Side-chain replacements in a nanobody against a RelE/ParE family toxin

The nanobody covered a surface where helices meet strands on a type II toxin-antitoxin system RelE/ParE family toxin from the PVC group. Its CDR3 loop lay against the helices, which present a mix of hydrophobic and charged side chains, while CDR1 and CDR2 lay mainly over the neighbouring strands and loops. All structures and binding outcomes described here were predicted by computer, and none was measured.

Target sequence: MKIVMAKKSYMAVKKVRQFIEAQPDGVQAEYIKIVEQLEQDGRLVEPYGKKLDKGLFEMRLRRGRQVRVLYFYQEKDCVIGVHAFVKKTQKTPLKEMKQALKVMTMLKRGEYDE

Starting nanobody sequence: QVQLQESGGGLVQPGGSLRLSCAASGFNINYAVMSWVRQAPGEGREWVSSIQWIMKNIYYADSVKGRFTIARDNVKNTLYLLMDSLKSDDTAVYYCARNLAGFLRGRYSYWGQGTQVTVSS

The two are predicted to dock like this:
């Protein structure tokens, strides 16, 4: 029997789920593969992921469209995608960081409602 | 290791009730989207219900709404499906599933072996 251990469980807030579901099939397929890697390994490495400031991380979808999903680790075993956008510049814009931090803060306080 | 094991199925009369259980190991069900999916003989799989506990989202298929309740026990890491007012149309193998990548519908990364529910007079 082959034993497969998942280190983390990933979930996404409603707006991220809706954003990803609106993307072309190739982007959705890449998202699925990268999330599986994140769950199995507990983290992402370049080129699929990047650590940002203030406890945020960036998931990088690069097939067809340049999509980014910002996420953070909550509790021992949970990873939560909190903001998704189409990348238009090399650097993550401050407005995208601010939106992700807002959602992250509400989730950490137990105050996030969908 | 991620494992899901269903139990609690059986033979029941129309109008009866059953509680299905799904014991999960290798992950915390509270951090995943979990679903019940059923399959009648010779038919495709039919989504029944999903729960995303952290976001407090619970969803049901129209065919079971008001009759079925999805629930969990955090201490036992176990998902439940409470089925009331059972009809012959509910006859199927019921599977517990973990949803893929946080999707709420149609995509699953892990499945249990299933438990048979038979509703007949």
């Amino acid at each position: 029997m082959k034993i497969v251990m998942a280190k983390k469980s990933y979930m996404a807030v409603k707006k991220v789920r809706q954003f990803i579901e609106a993307q072309p099939d190739g982007v959705q397929a890449e998202y699925i593969k990268i999330v599986e890697q994140l769950e199995q390994d507990g983290r992402l490495v370049e080129p699929y992921g990047k650590k940002l400031d203030k406890g945020l991380f960036e998931m990088r979808l690069r097939r067809g469209r340049q999509v980014r999903v910002l996420y953070f680790y909550q509790e021992k075993d949970c990873v939560i995608g909190v903001h998704a956008f189409v990348k238009k510049t090399q650097k993550t814009p401050l407005k995208e960081m601010k939106q992700a931090l807002k959602v992250m803060t509400m989730l950490k306080r137990g105050e996030y409602d969908e | 290791q991620v494992q899901l094991q269903e139990s609690g199925g059986g033979l029941v009369q129309p109008g009866g009730s059953l509680r299905l259980s799904c014991a999960a190991s290798g992950f915390n069900i509270n951090y995943a989207v979990m679903s019940w999916v059923r399959q009648a003989p010779g038919e495709g799989r039919e989504w029944v219900s999903s729960i995303q506990w952290i976001m407090k989202n619970i969803y049901y298929a129209d065919s079971v709404k008001g009759r079925f309740t999805i629930a969990r026990d955090n201490v036992k890491n176990t998902l439940y499906l409470l089925m009331d007012s059972l009809k012959s149309d509910d006859t199927a193998v019921y599977y517990c599933a973990r949803n893929l990548a946080g999707f709420l519908r149609g995509r699953y990364s892990y499945w249990g072996q299933g438990t048979q529910v038979t509703v007949s007079s």

Residues are numbered sequentially along each chain, without an antibody numbering scheme. Each variant was made from the running best, initially the starting design, and compared with it.

The CDR3 replacement A101M scored below the starting design. Alanine had packed against target Y31 on a helix, whereas the methionine variant could not be placed reliably on the target. The longer side chain may have lacked room there.

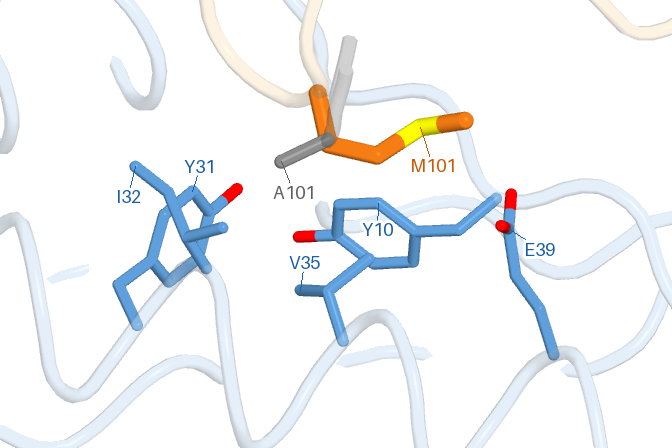
A101M near target Y31, I32 and V35, with the old side chain in gray, the new one in orange and target residues in blue. Each close-up shows one of several predicted models, with close polar atoms joined by dashes; the discussion ignores those that don't recur across predictions.

G26F, in CDR1, scored about level with the running best and was not kept. Glycine had made no consistent target contact, and phenylalanine only grazed target M5. Elsewhere, binder Q52 lost its packing against target M11.

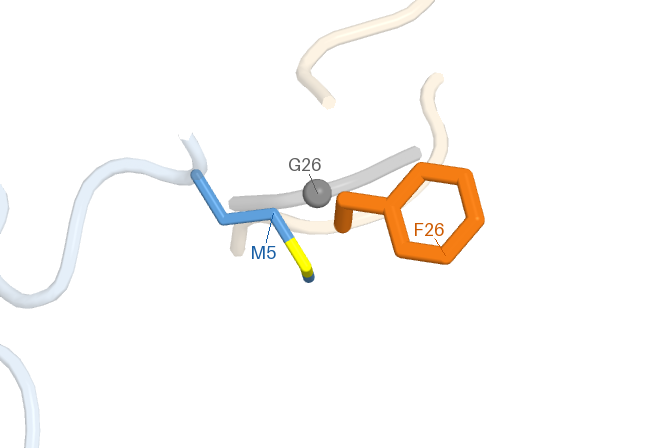
G26F beside target M5.

F103V, in CDR3, was expected to reduce affinity. The phenylalanine ring had rested against target I20, E21, Y31 and I32, and no dependable binding geometry emerged with valine. A small branched side chain probably could not span this broad helical patch.

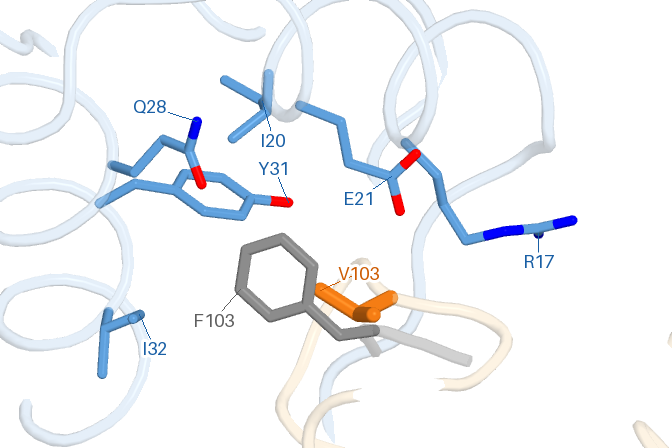
F103V with target I20, E21, Y31 and I32.

A101L scored below the running best. The contact between alanine and target Y31 gave way to an uncertain placement of the nanobody. Leucine, like methionine, is hydrophobic, so its bulk was the more likely problem.

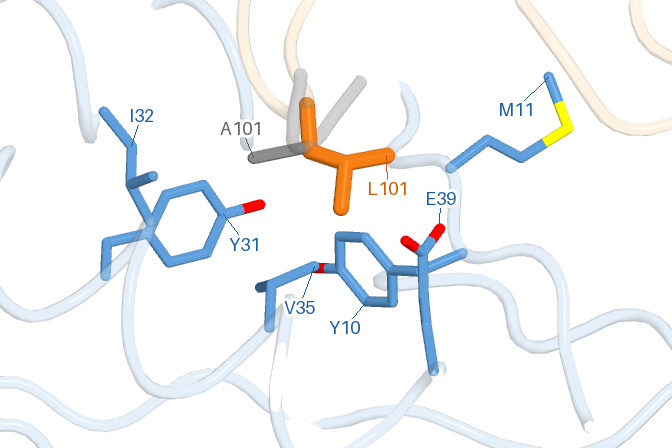
A101L among target Y10, Y31, I32 and V35.

The replacement F103K was expected to reduce affinity, and the modelled complex was too uncertain to assign new contacts. Lysine presumably suited the site poorly because it exchanged a flat ring for a flexible, charged chain beside target I20, Y31 and I32.

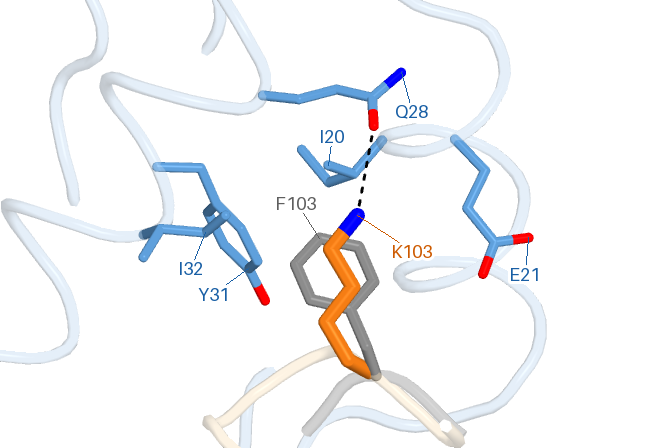
F103K with target I20, E21, Q28, Y31 and I32.

In CDR2, N57T left predicted affinity essentially unchanged, and asparagine was retained. Both side chains formed a hydrogen bond to target E114, which suggests that either small polar residue could fill this role.

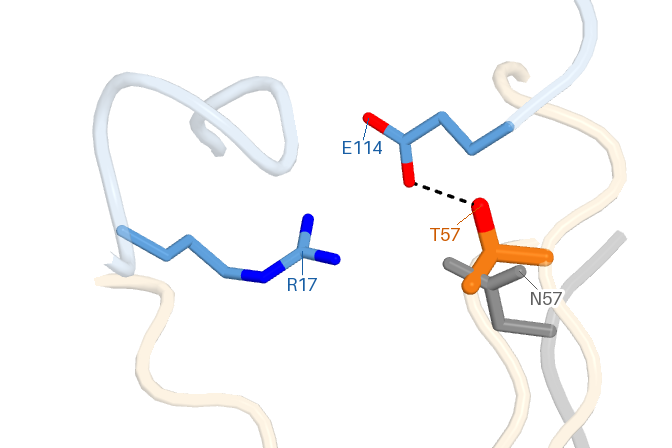
N57T near target R17 and E114.

The A101F variant scored below the running best. It had no well-defined position on the target, so the contacts of the new ring were unknown. Crowding against target Y31, where the alanine methyl group had fitted, was a plausible cause.

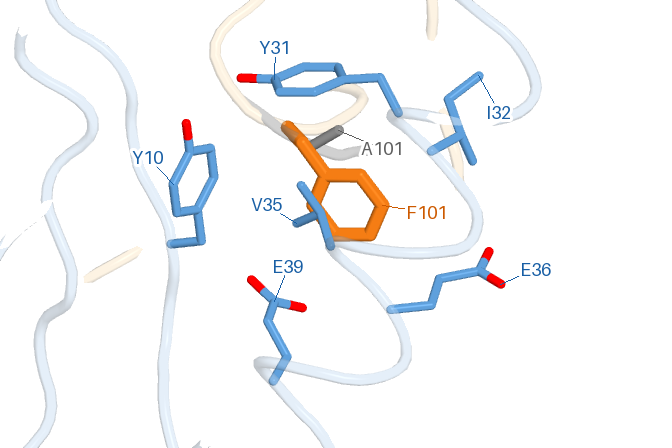
A101F with target Y31, I32, V35 and E36.

A101I was expected to reduce affinity and likewise gave no trustworthy complex. Methionine, leucine, phenylalanine and isoleucine differ in shape, yet all fared worse than alanine, suggesting that the space beside target Y31 limited side-chain size.

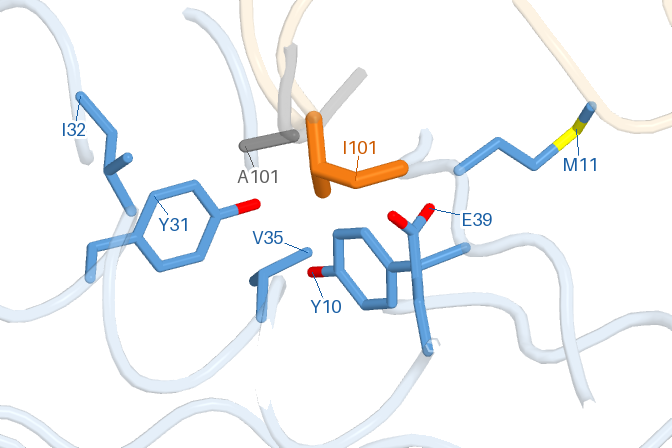
A101I laid onto the earlier design's pose, near target Y31, I32 and V35.

Y31D, in the nanobody's CDR1, scored below the running best. The tyrosine had packed against target D77 and C78, and the aspartate variant could not be positioned with confidence. Losing the ring probably mattered, and a negative charge near target D77 may have added to the cost.

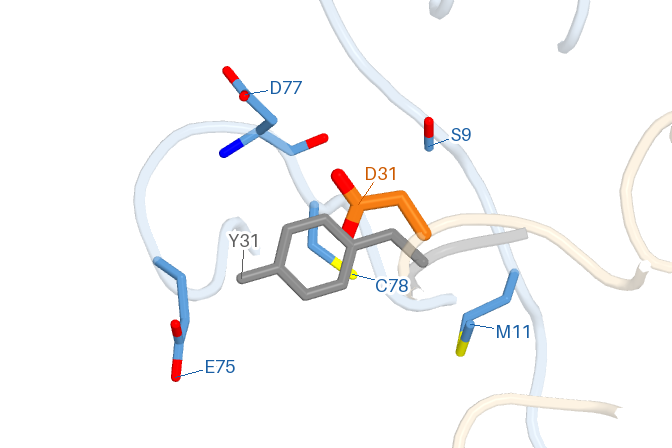
Binder Y31D laid onto the earlier design's pose, near target E75, D77 and C78.

In CDR3, L104R was expected to reduce affinity. Leucine had lain against target R17, whereas the arrangement with arginine was unresolved. Bringing two positive side chains together in place of a nonpolar contact may have been unfavourable.

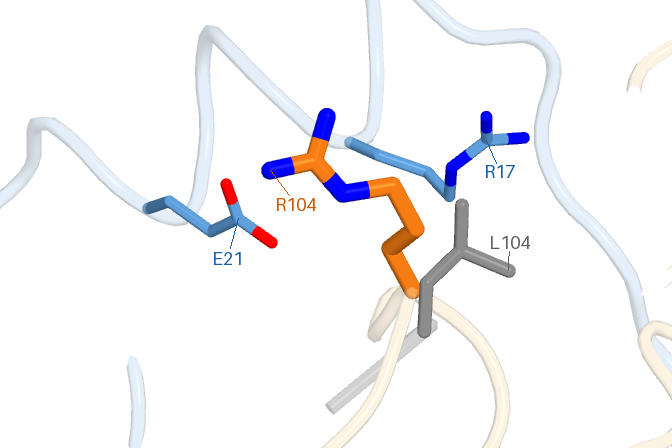
L104R beside target R17 and E21.

G26D scored above the starting design and became the running best. Aspartate packed against target M5, where glycine had made no lasting contact. This added contact may explain the gain, although no salt bridge appeared to suggest a specific role for the charge.

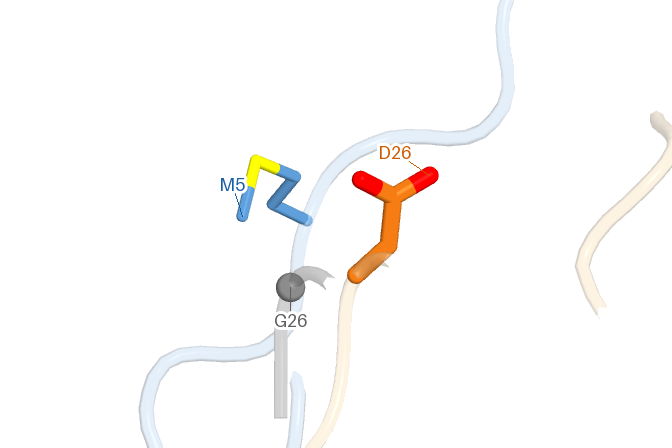
G26D beside target M5.

L104P, made on the design carrying D26, scored below it. In that design leucine only brushed target R17 and E21, while proline packed against R17, so the contacts did not explain the decline. Proline's restricted backbone may have suited the CDR3 loop poorly.

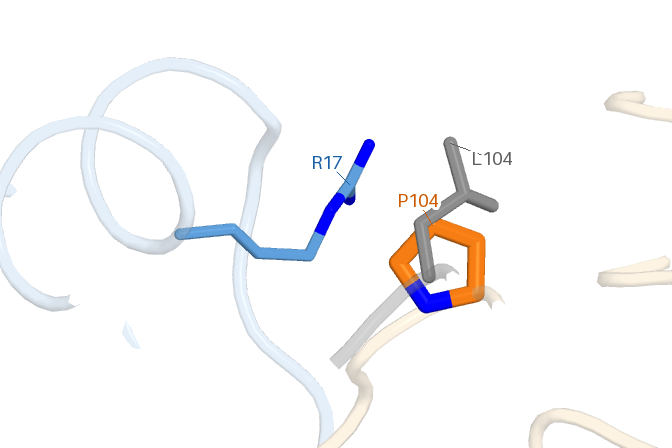
L104P beside target R17.

The CDR3 replacement L100R was expected to enhance affinity and was carried forward with D26. Leucine had packed against target I32. Arginine preserved that contact and added a salt bridge to target E36, about one helical turn away. Its hydrocarbon stem apparently stood in for leucine while its charged tip reached the acidic neighbour.

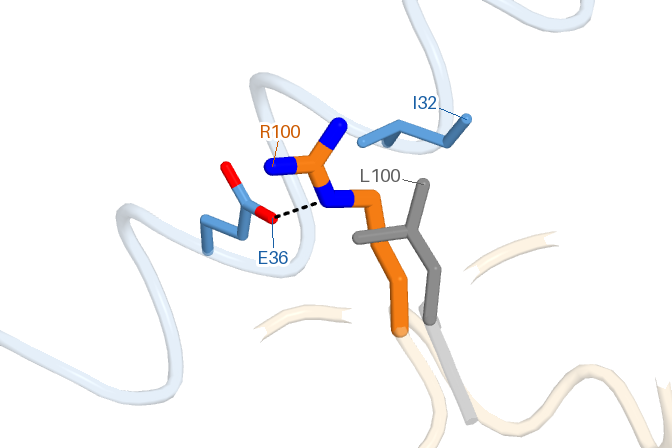
L100R with target I32 and E36.

F103R scored far below the running best. The ring's contacts with target I20, E21, Y31 and I32 were replaced by no reliably modelled interface. Together with the valine and lysine variants, this suggested that the patch needed a large hydrophobic face, even with acidic target E21 available to a positive side chain.

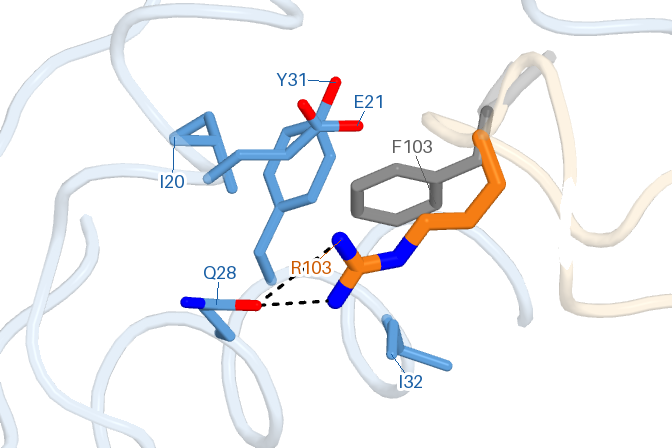
F103R among target I20, E21, Y31 and I32.

M55L, in CDR2, was expected to enhance affinity greatly, and it joined D26 and R100 in the running best. Methionine had packed against target M11, A12 and V13. Leucine kept M11 and V13 and contacted target I80 in place of A12. Its branched, less flexible side chain may have fitted this hydrophobic strand surface more closely.

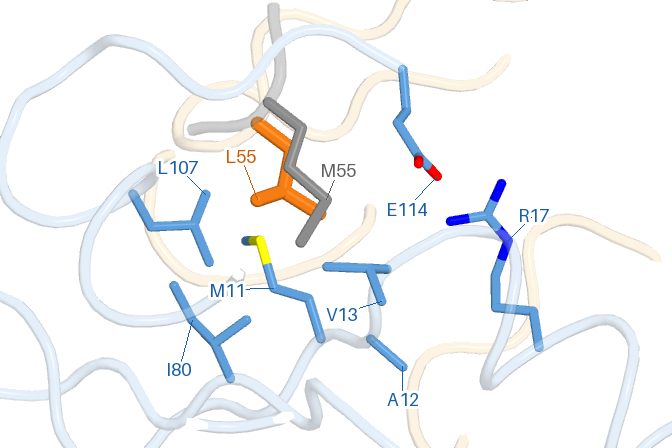
M55L with target M11, A12, V13 and I80.

The binder replacement Y31N scored far below the running best. Tyrosine had packed against target E75, D77 and C78. Asparagine kept only C78 of these and formed a hydrogen bond to the backbone of target K76. Since both neutral asparagine and charged aspartate fared poorly here, loss of the broad ring was the simplest shared explanation.

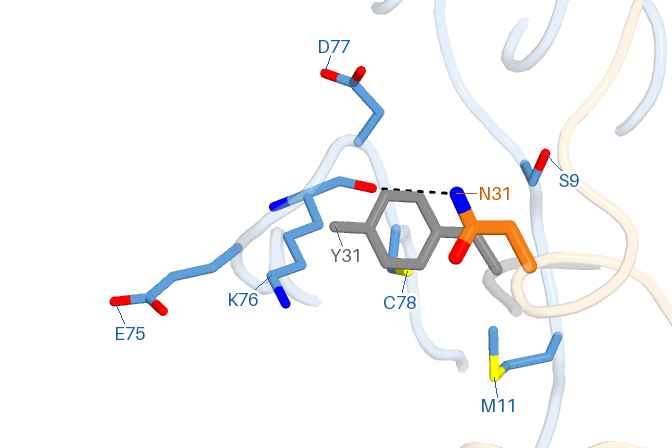
Binder Y31N with target E75, K76, D77 and C78.

D26M scored about the same as the running best and was not adopted. Both residues packed against target M5. Elsewhere, binder I54 gained packing with target C78 and binder Y59 gained a hydrogen bond to target E114, while binder A101 lost its contact with target Y31. The tie suggested that reaching M5 mattered more than carrying a negative charge.

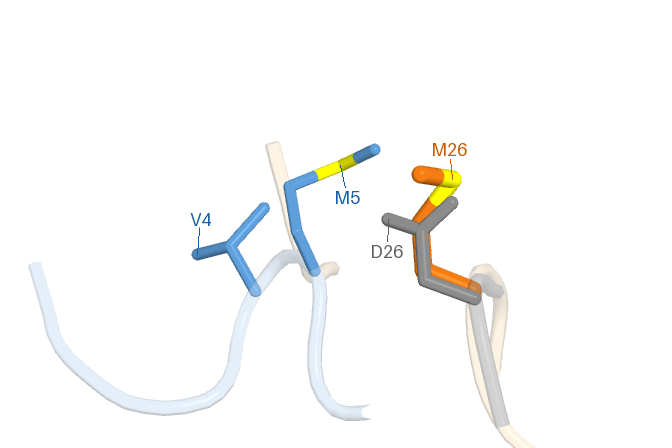
D26M near target V4 and M5.

The best design overall carried G26D, M55L and L100R. It scored far above the starting design, and its interface was predicted with confidence.

Final nanobody sequence: QVQLQESGGGLVQPGGSLRLSCAASDFNINYAVMSWVRQAPGEGREWVSSIQWILKNIYYADSVKGRFTIARDNVKNTLYLLMDSLKSDDTAVYYCARNRAGFLRGRYSYWGQGTQVTVSS

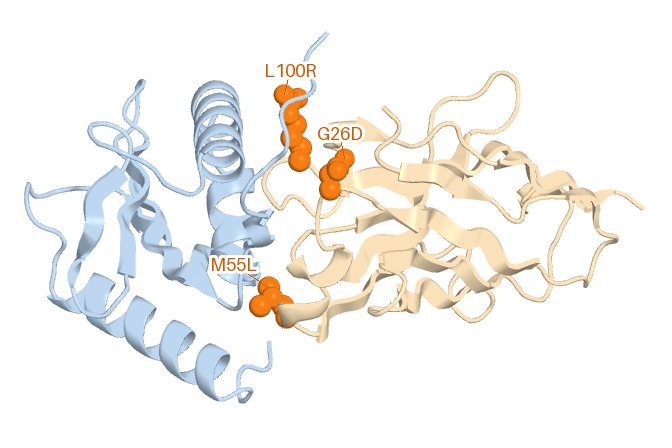
The whole final complex, with the target in pale blue, the binder in pale orange and the side chains that differ from the start as orange spheres.

On the target's helices, the predictions favoured a CDR3 with an aromatic ring at 103, covering target I20, E21, Y31 and I32, and a small alanine at 101, which in the final complex met target Y31, I32 and V35. They preferred arginine at 100, pairing with target E36 while packing against I32, and leucine at 104 beside target R17. Binder R98 formed a salt bridge with target E39 and binder R107 a hydrogen bond with target Q28, although neither was varied.

Over the strands and loops, the predictions favoured leucine at binder position 55 against target M11, V13 and I80, tyrosine at 31 against target E75, D77 and C78, and a side chain at 26, such as aspartate or methionine, that rests against target M5. Binder position 57 accepted asparagine or threonine. The binder changes they disfavoured were larger hydrophobic residues at 101, valine or a positive charge at 103, short polar residues at 31, and arginine or proline at 104.